The target is an antitoxin Xre/MbcA/ParS-like toxin-binding domain-containing protein from Vibrio.

Target sequence: MCRKQVILSSWGASDRHVRVITVKVDLGDLEHIRDMLMVVFDNPSNQSGFMRKANYNAPFYSQTPLDYLTDNPDKAMLIAQHIRALAVPW

Starting minibinder sequence: MTYEEARELLPKMLGKKAAREILSEAKDKRLNAIADGMPVKEIVKIVVKTIKKEAKKRGINPNGNKGKNKGEESLKRAVKAIVEYILAA

The predicted pose of the binder on its target:
């Protein structure tokens, strides 16, 4: 598996997610998303769950983050910035 | 209410020492709910429930100096302000 596929597999990506994202999204952007997930969420279950579960908040509006990224490959950094913002303390 | 106001209000309602412990548990529940993709309203409900539960375990009135109804509304408003800030940013 290439390095992009390793990252996507860790999020529970489907075959369609993998085929589209590996072509259209740079490795560095995927690594940035992975890094922000690791900063924000302590355990791998929440890291993978965030990416594969329907999210009702902006910018996903009922899509999974994986589906959103597949449909909007130019928005990878927006996803990373959204995730980083979740680390804001009380 | 603003995010900054909410951040100041919660420790005052709960007591500074207890707030550190209670809000740490509430942050964990918030992050779990966010990882599940829940909308703001449901995240707020879970976090408020957690704060009330953790305060009761410590013998602390989660309503601060107010009666139950007014204290509950203040808690909910403060939690909502924080969750909206995090998810809207």
């Amino acid at each position: 598996m290439c390095r992009k596929q390793v990252i996507l597999s860790s999020w529970g990506a489907s075959d369609r997610h993998v085929r589209v994202i590996t072509v259209k999204v740079d490795l560095g952007d995927l690594e940035h998303i992975r890094d922000m997930l690791m900063v924000v969420f302590d355990n791998p279950s929440n890291q993978s769950g965030f990416m594969r579960k329907a999210n009702y908040n902006a910018p996903f509006y009922s899509q999974t983050p994986l589906d959103y990224l597949t449909d909007n490959p130019d928005k990878a950094m927006l996803i990373a910035q959204h995730i980083r913002a979740l680390a804001v303390p009380w | 209410m603003t995010y900054e106001e909410a951040r100041e209000l919660l420790p005052k309602m709960l007591g500074k020492k207890a707030a550190r412990e209670i809000l740490s548990e509430a942050k964990d529940k918030r992050l779990n709910a966010i990882a599940d993709g829940m909308p703001v309203k449901e995240i707020v409900k879970i976090v408020v429930k957690t704060i009330k539960k953790e305060a009761k375990k410590r013998g602390i009135n989660p309503n601060g100096n107010k009666g139950k109804n007014k204290g509950e509304e203040s808690l909910k408003r403060a939690v909502k302000a924080i969750v909206e800030y995090i998810l809207a940013a």

All structures and binding effects described here were computed rather than measured.

The first variant put phenylalanine in place of the binder's Arg30 and was predicted to bind far worse than the starting design, the initial reference. In helix 2, the arginine had lain against target Trp90 and hydrogen-bonded to the backbone of target Val88. Phenylalanine touched target Ala85 and Trp90 but could not make that bond. The pose shifted, and binder Asn32 lost its hydrogen bond to target Asn46.

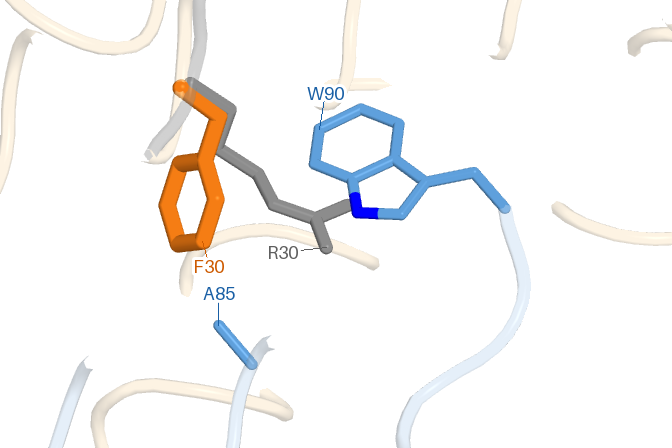
Phenylalanine in place of Arg30 near target Ala85 and Trp90, with the old binder laid onto the new pose, the old side chain gray, the new one orange and target residues blue. Dashes in these pictures mark polar contacts in a single prediction; a bond that most other predictions lack is treated as absent in the text.

Phenylalanine in place of Arg30 was then combined with lysine in place of Ile86 and serine in place of Ala88. This variant outperformed the start in silico and became the reference. Phe30 packed against target Leu86 and Trp90. In helix 4, where isoleucine had only packed against target Leu86, lysine hydrogen-bonded to the backbone of target Leu86 and Val88 and lay along Val88 and Trp90. Ser88, like the alanine, made no lasting contact. Lysine may have replaced the hydrogen bonding lost with Arg30, although neither helix 4 change was tested alone.

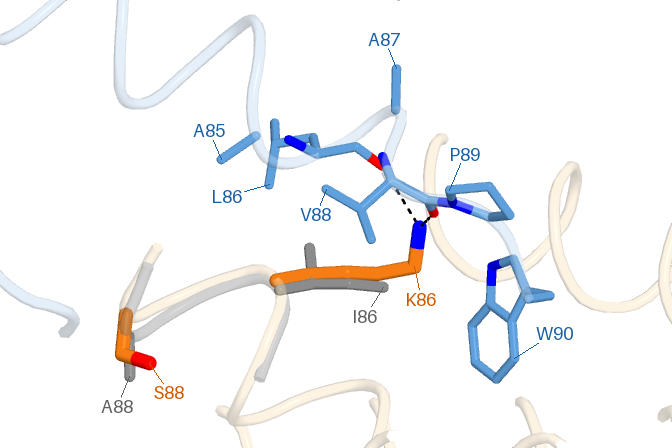
Lysine in place of Ile86 and serine in place of Ala88, with target Ala85 through Trp90.

With asparagine in place of Ala35, leucine in place of Val40 and tyrosine in place of Lys86, the binder's modelled interaction got much weaker. Ala35 had fitted against target Phe41 and Asn46, binder Val40 had grazed target Asn57, and Lys86 had bonded to the target backbone. No reliable pose emerged, so the loss could not be traced to one change.

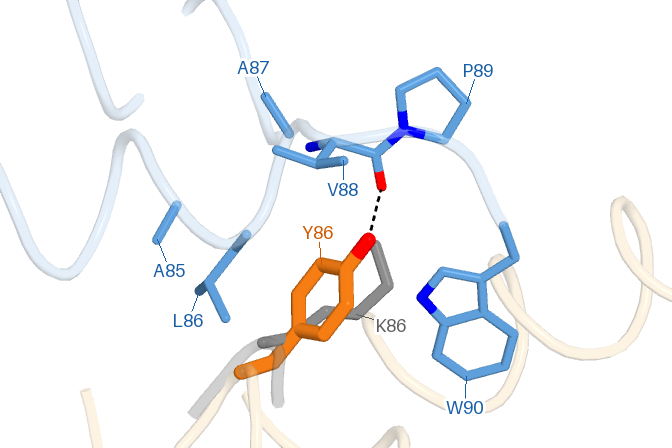
Tyrosine in place of Lys86, with target Ala85 through Trp90.

Serine in place of the binder's Lys66 was predicted to be neutral and was not kept. Neither side chain made a stable target contact from this loop position.

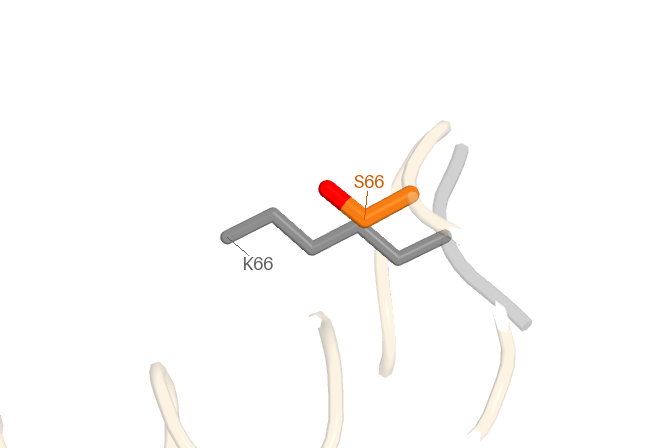
Serine in place of Lys66, with no target residue close enough to draw.

A variant with tyrosine in place of Lys27, isoleucine in place of Leu31 and threonine in place of Gly37 underperformed by a wide margin in silico. In the reference, Lys27 rested on target Trp90, Leu31 on target Phe41, and Gly37 skimmed target Ala54 and Tyr56. Threonine might have strained the loop after helix 2, but the variant could not be placed with confidence and the cause remained open.

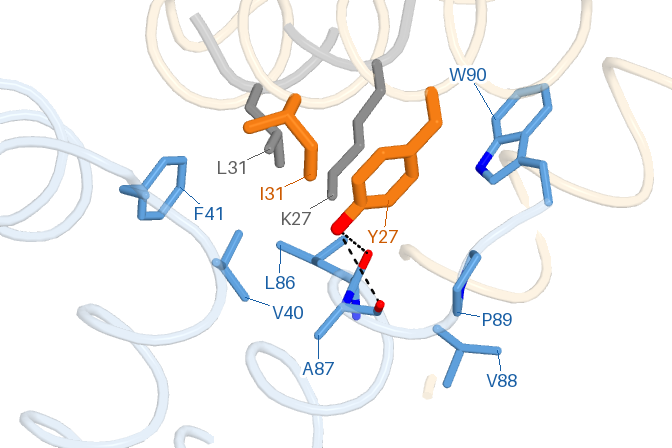
Tyrosine in place of Lys27 and isoleucine in place of Leu31, with target Val40, Phe41 and Leu86 through Trp90.

Leucine in place of the binder's Tyr3 was predicted to diminish binding sharply. From helix 1, tyrosine had packed against target Val88 and hydrogen-bonded to the backbone of target Pro89. Leucine, shorter and without a hydroxyl, did neither. Binder Arg7 also let go of target Pro89 and Trp90, suggesting that the tyrosine helped hold helix 1 against the target's C-terminal tail.

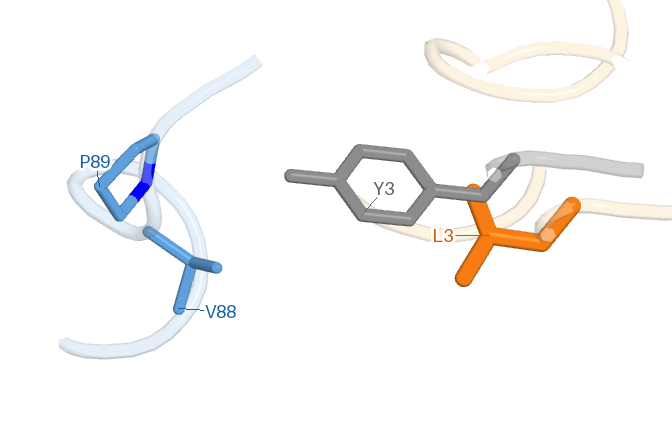
Leucine in place of Tyr3, with target Val88 and Pro89.

Alanine in place of the binder's Ser24 was predicted to be beneficial, and this variant became the reference. Neither residue steadily touched the target, so contacts did not explain the gain. Alanine favors helices more than serine does and may have stabilized helix 2.

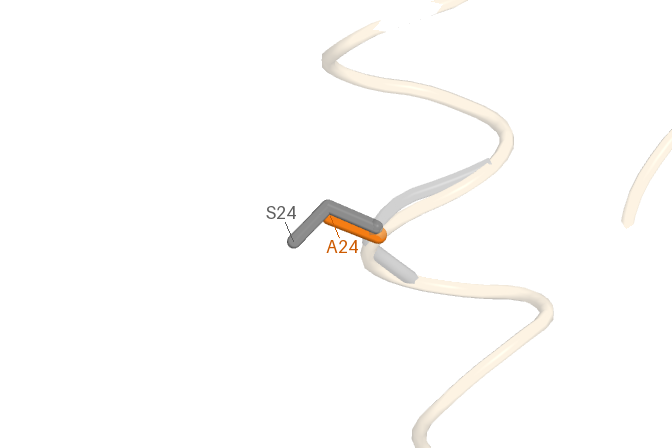
Alanine in place of Ser24, with no target residue close enough to draw.

The modelled interaction got far weaker with proline in place of the binder's Asp36. The aspartate, at the end of helix 2, had formed a salt bridge with target Lys53, whereas the variant had no dependable pose. Proline removes both the charge and a backbone hydrogen-bond donor, and either loss could have mattered.

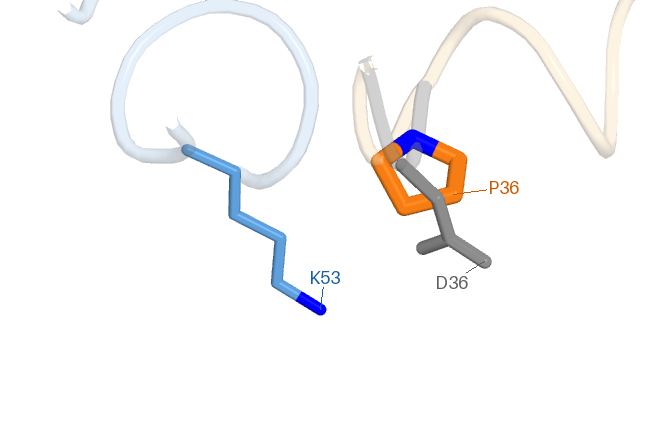
Proline in place of Asp36, with target Lys53.

Tyrosine in place of the binder's Leu31 left predicted binding about the same, and leucine was retained. The ring kept leucine's contact with target Phe41, reached target Val40 and Leu86, and hydrogen-bonded to the Leu86 backbone. However, binder Leu23 and Val83 came off target Trp90, and Phe30 off target Leu86. The gains and losses apparently cancelled.

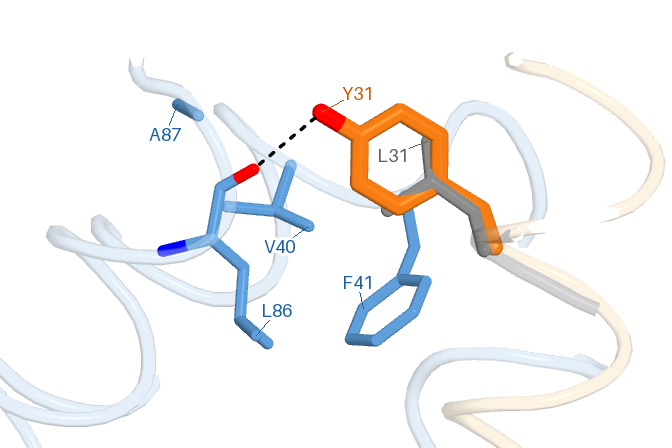
Tyrosine in place of Leu31, with target Val40, Phe41, Leu86 and Ala87.

Together, arginine in place of Ile34, leucine in place of Pro39 and lysine in place of Tyr85 were predicted to be strongly deleterious. Ile34 had sat against target Phe41, Phe50 and Leu86, Pro39 against target Tyr56, and Tyr85 against target Val88. Bringing charges to nonpolar surfaces was plausibly costly, but no trustworthy pose was obtained and the effects could not be separated.

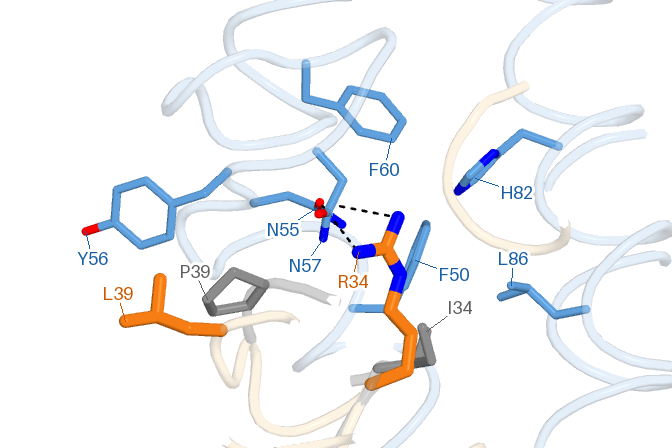
Arginine in place of Ile34 and leucine in place of Pro39, with target Phe50, Tyr56, Leu86 and nearby residues.

Aspartate in place of the binder's Ile34, as a single change, was predicted to bind far worse. It formed hydrogen bonds with target Asn55 and His82 and still touched target Leu86, but gave up isoleucine's packing against target Phe41 and Phe50. The new bonds probably could not repay the cost of placing a charge in this hydrophobic patch.

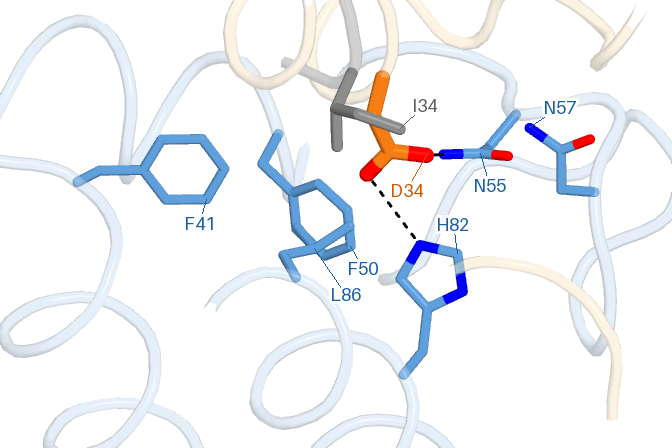
Aspartate in place of Ile34, with target Phe41, Phe50, Asn55, His82 and Leu86.

A variant carrying arginine in place of the binder's Pro39 heavily underperformed in silico. Arginine still lay against target Tyr56, but the binder's backbone lost its hydrogen bonds from Gly37 to target Tyr56 and from Met38 and Val40 to target Asn57. Proline's rigid ring likely held the loop in the shape those bonds required.

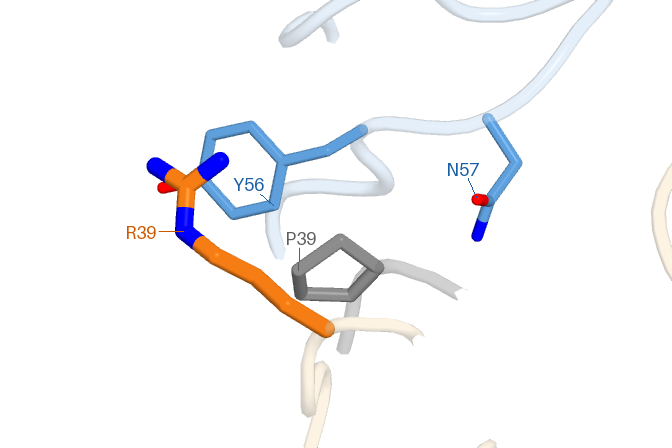
Arginine in place of Pro39, with target Tyr56 and Asn57.

Methionine in place of the binder's Leu87, in helix 4, was predicted to diminish binding greatly. Leucine had only brushed target Asn57, Ala58, His82 and Leu86, while methionine packed against Asn57. Binder Gly37 and Met38 lost their backbone bonds and Pro39 left target Tyr56, so the longer side chain may have displaced the loop.

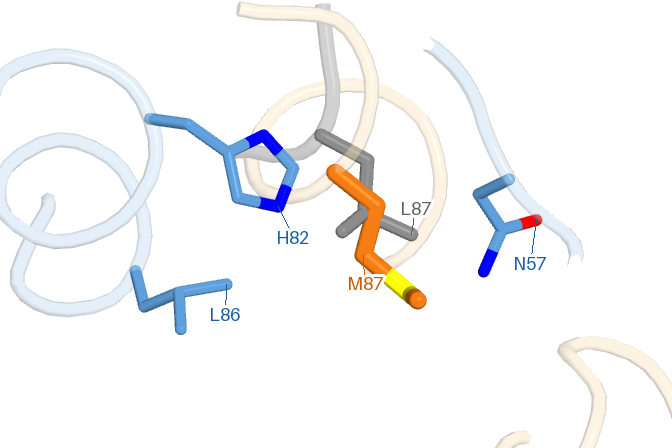
Methionine in place of Leu87, with target Asn57, His82 and Leu86.

With valine in place of the binder's Ile43, in helix 3, the modelled interaction got weaker. Isoleucine's light contact with target Asn57 disappeared, and binder Gly37, Met38 and Pro39 again lost their hold on target Tyr56 and Asn57. The smaller residue perhaps left that loop less well supported.

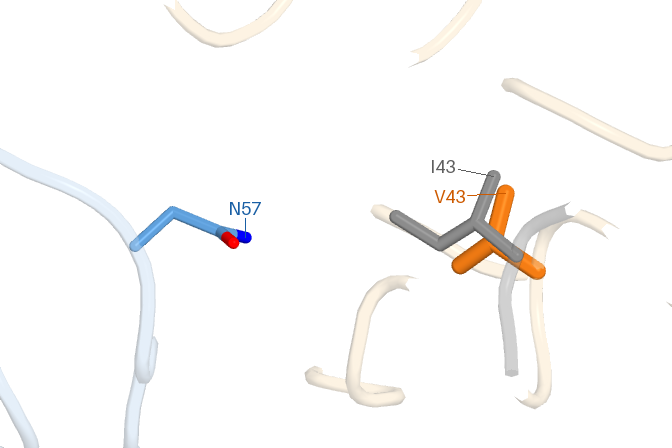
Valine in place of Ile43, with target Asn57.

Lysine in place of the binder's terminal Ala89 was predicted to be deleterious. Alanine had lain just within reach of target Gln81, His82 and Ala85, and lysine packed against Ala85. The contacts offered no clear reason for the decline.

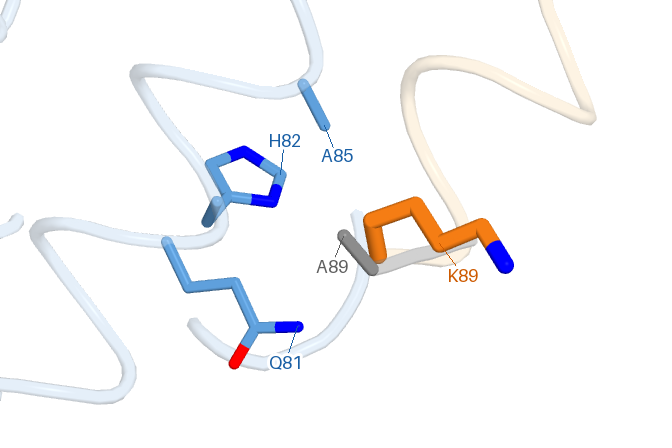
Lysine in place of Ala89, with target Gln81, His82 and Ala85.

Leucine in place of the binder's Tyr3, tried this time on the reference carrying Ala24, was again predicted to bind far worse. Tyrosine's contacts with target Val88 and Pro89 vanished, and binder Arg7 left target Trp90. New backbone bonds from Arg7 to target Pro89 and from binder Lys27 to target Ala87 evidently did not compensate.

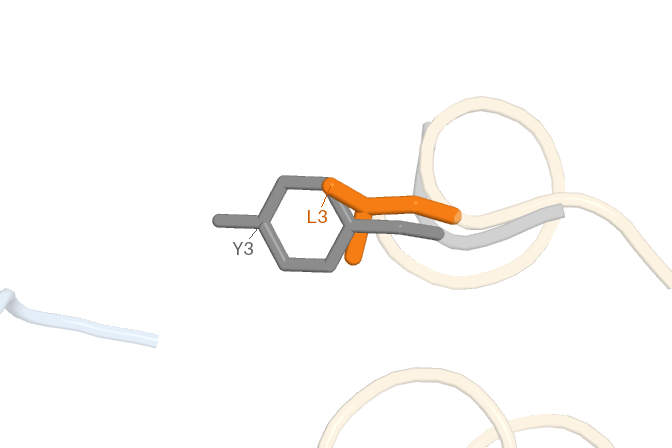
Leucine in place of Tyr3, with the old binder laid onto the new pose and no target residue close enough to draw.

Glutamate in place of the binder's Val40 was predicted to boost binding and was kept. Both residues bonded to target Asn57 through their backbone. Binder Leu87 now packed against Asn57, but that contact had also appeared in unimproved variants. Glutamate suits the start of a helix and may have steadied helix 3 and the preceding loop.

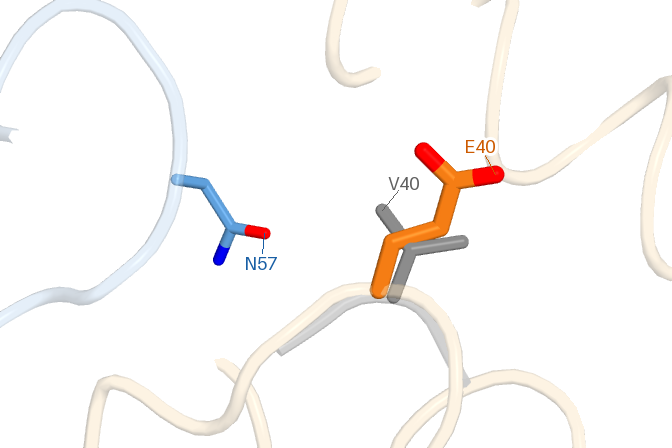
Glutamate in place of Val40, with target Asn57.

That variant was the best overall and was predicted to bind far better than the start, with a confidently modelled interface. It carried Ala24, Phe30, Glu40, Lys86 and Ser88.

Final sequence: MTYEEARELLPKMLGKKAAREILAEAKDKFLNAIADGMPEKEIVKIVVKTIKKEAKKRGINPNGNKGKNKGEESLKRAVKAIVEYKLSA

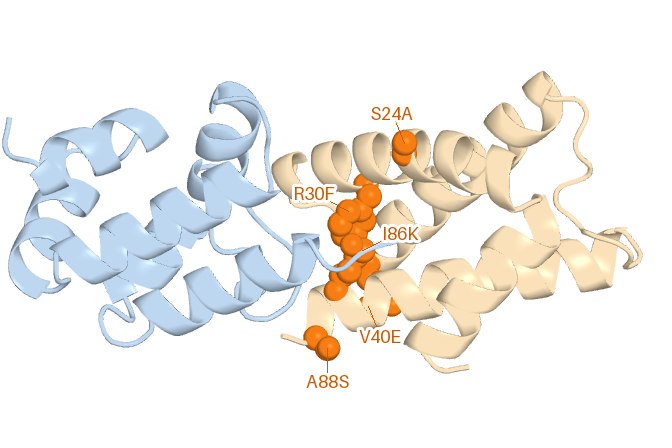
The final complex, with the target pale blue, the binder pale orange and side chains that differ from the start as orange spheres.

The predictions favor a binder that encloses the target's tail. Target Trp90 was surrounded by binder Arg7, Leu23, Lys27, Phe30, Val47, Ile82, Val83 and Lys86, while the tail's backbone accepted hydrogen bonds. Binder position 3 favors tyrosine's ring and hydroxyl over leucine, and Phe30 is favored only alongside the Lys86 and Ser88 pair.

The patch formed by target Phe41, Phe50 and Leu86 calls for a hydrophobic residue at binder position 34, with leucine or tyrosine at 31. Nearby, binder Asn32 and Asp36 supply polar partners for target Asn46 and Lys53.

Target Tyr56 and Asn57 are best met by the backbone of binder residues 37 to 40, with proline at 39 and Ile43 and Leu87 left intact. Helix-friendly Ala24 and Glu40 are also favored. The predictions argue against charge at 34, proline at 36, lysine at 89, and any new contact gained at the expense of the loop's backbone bonds.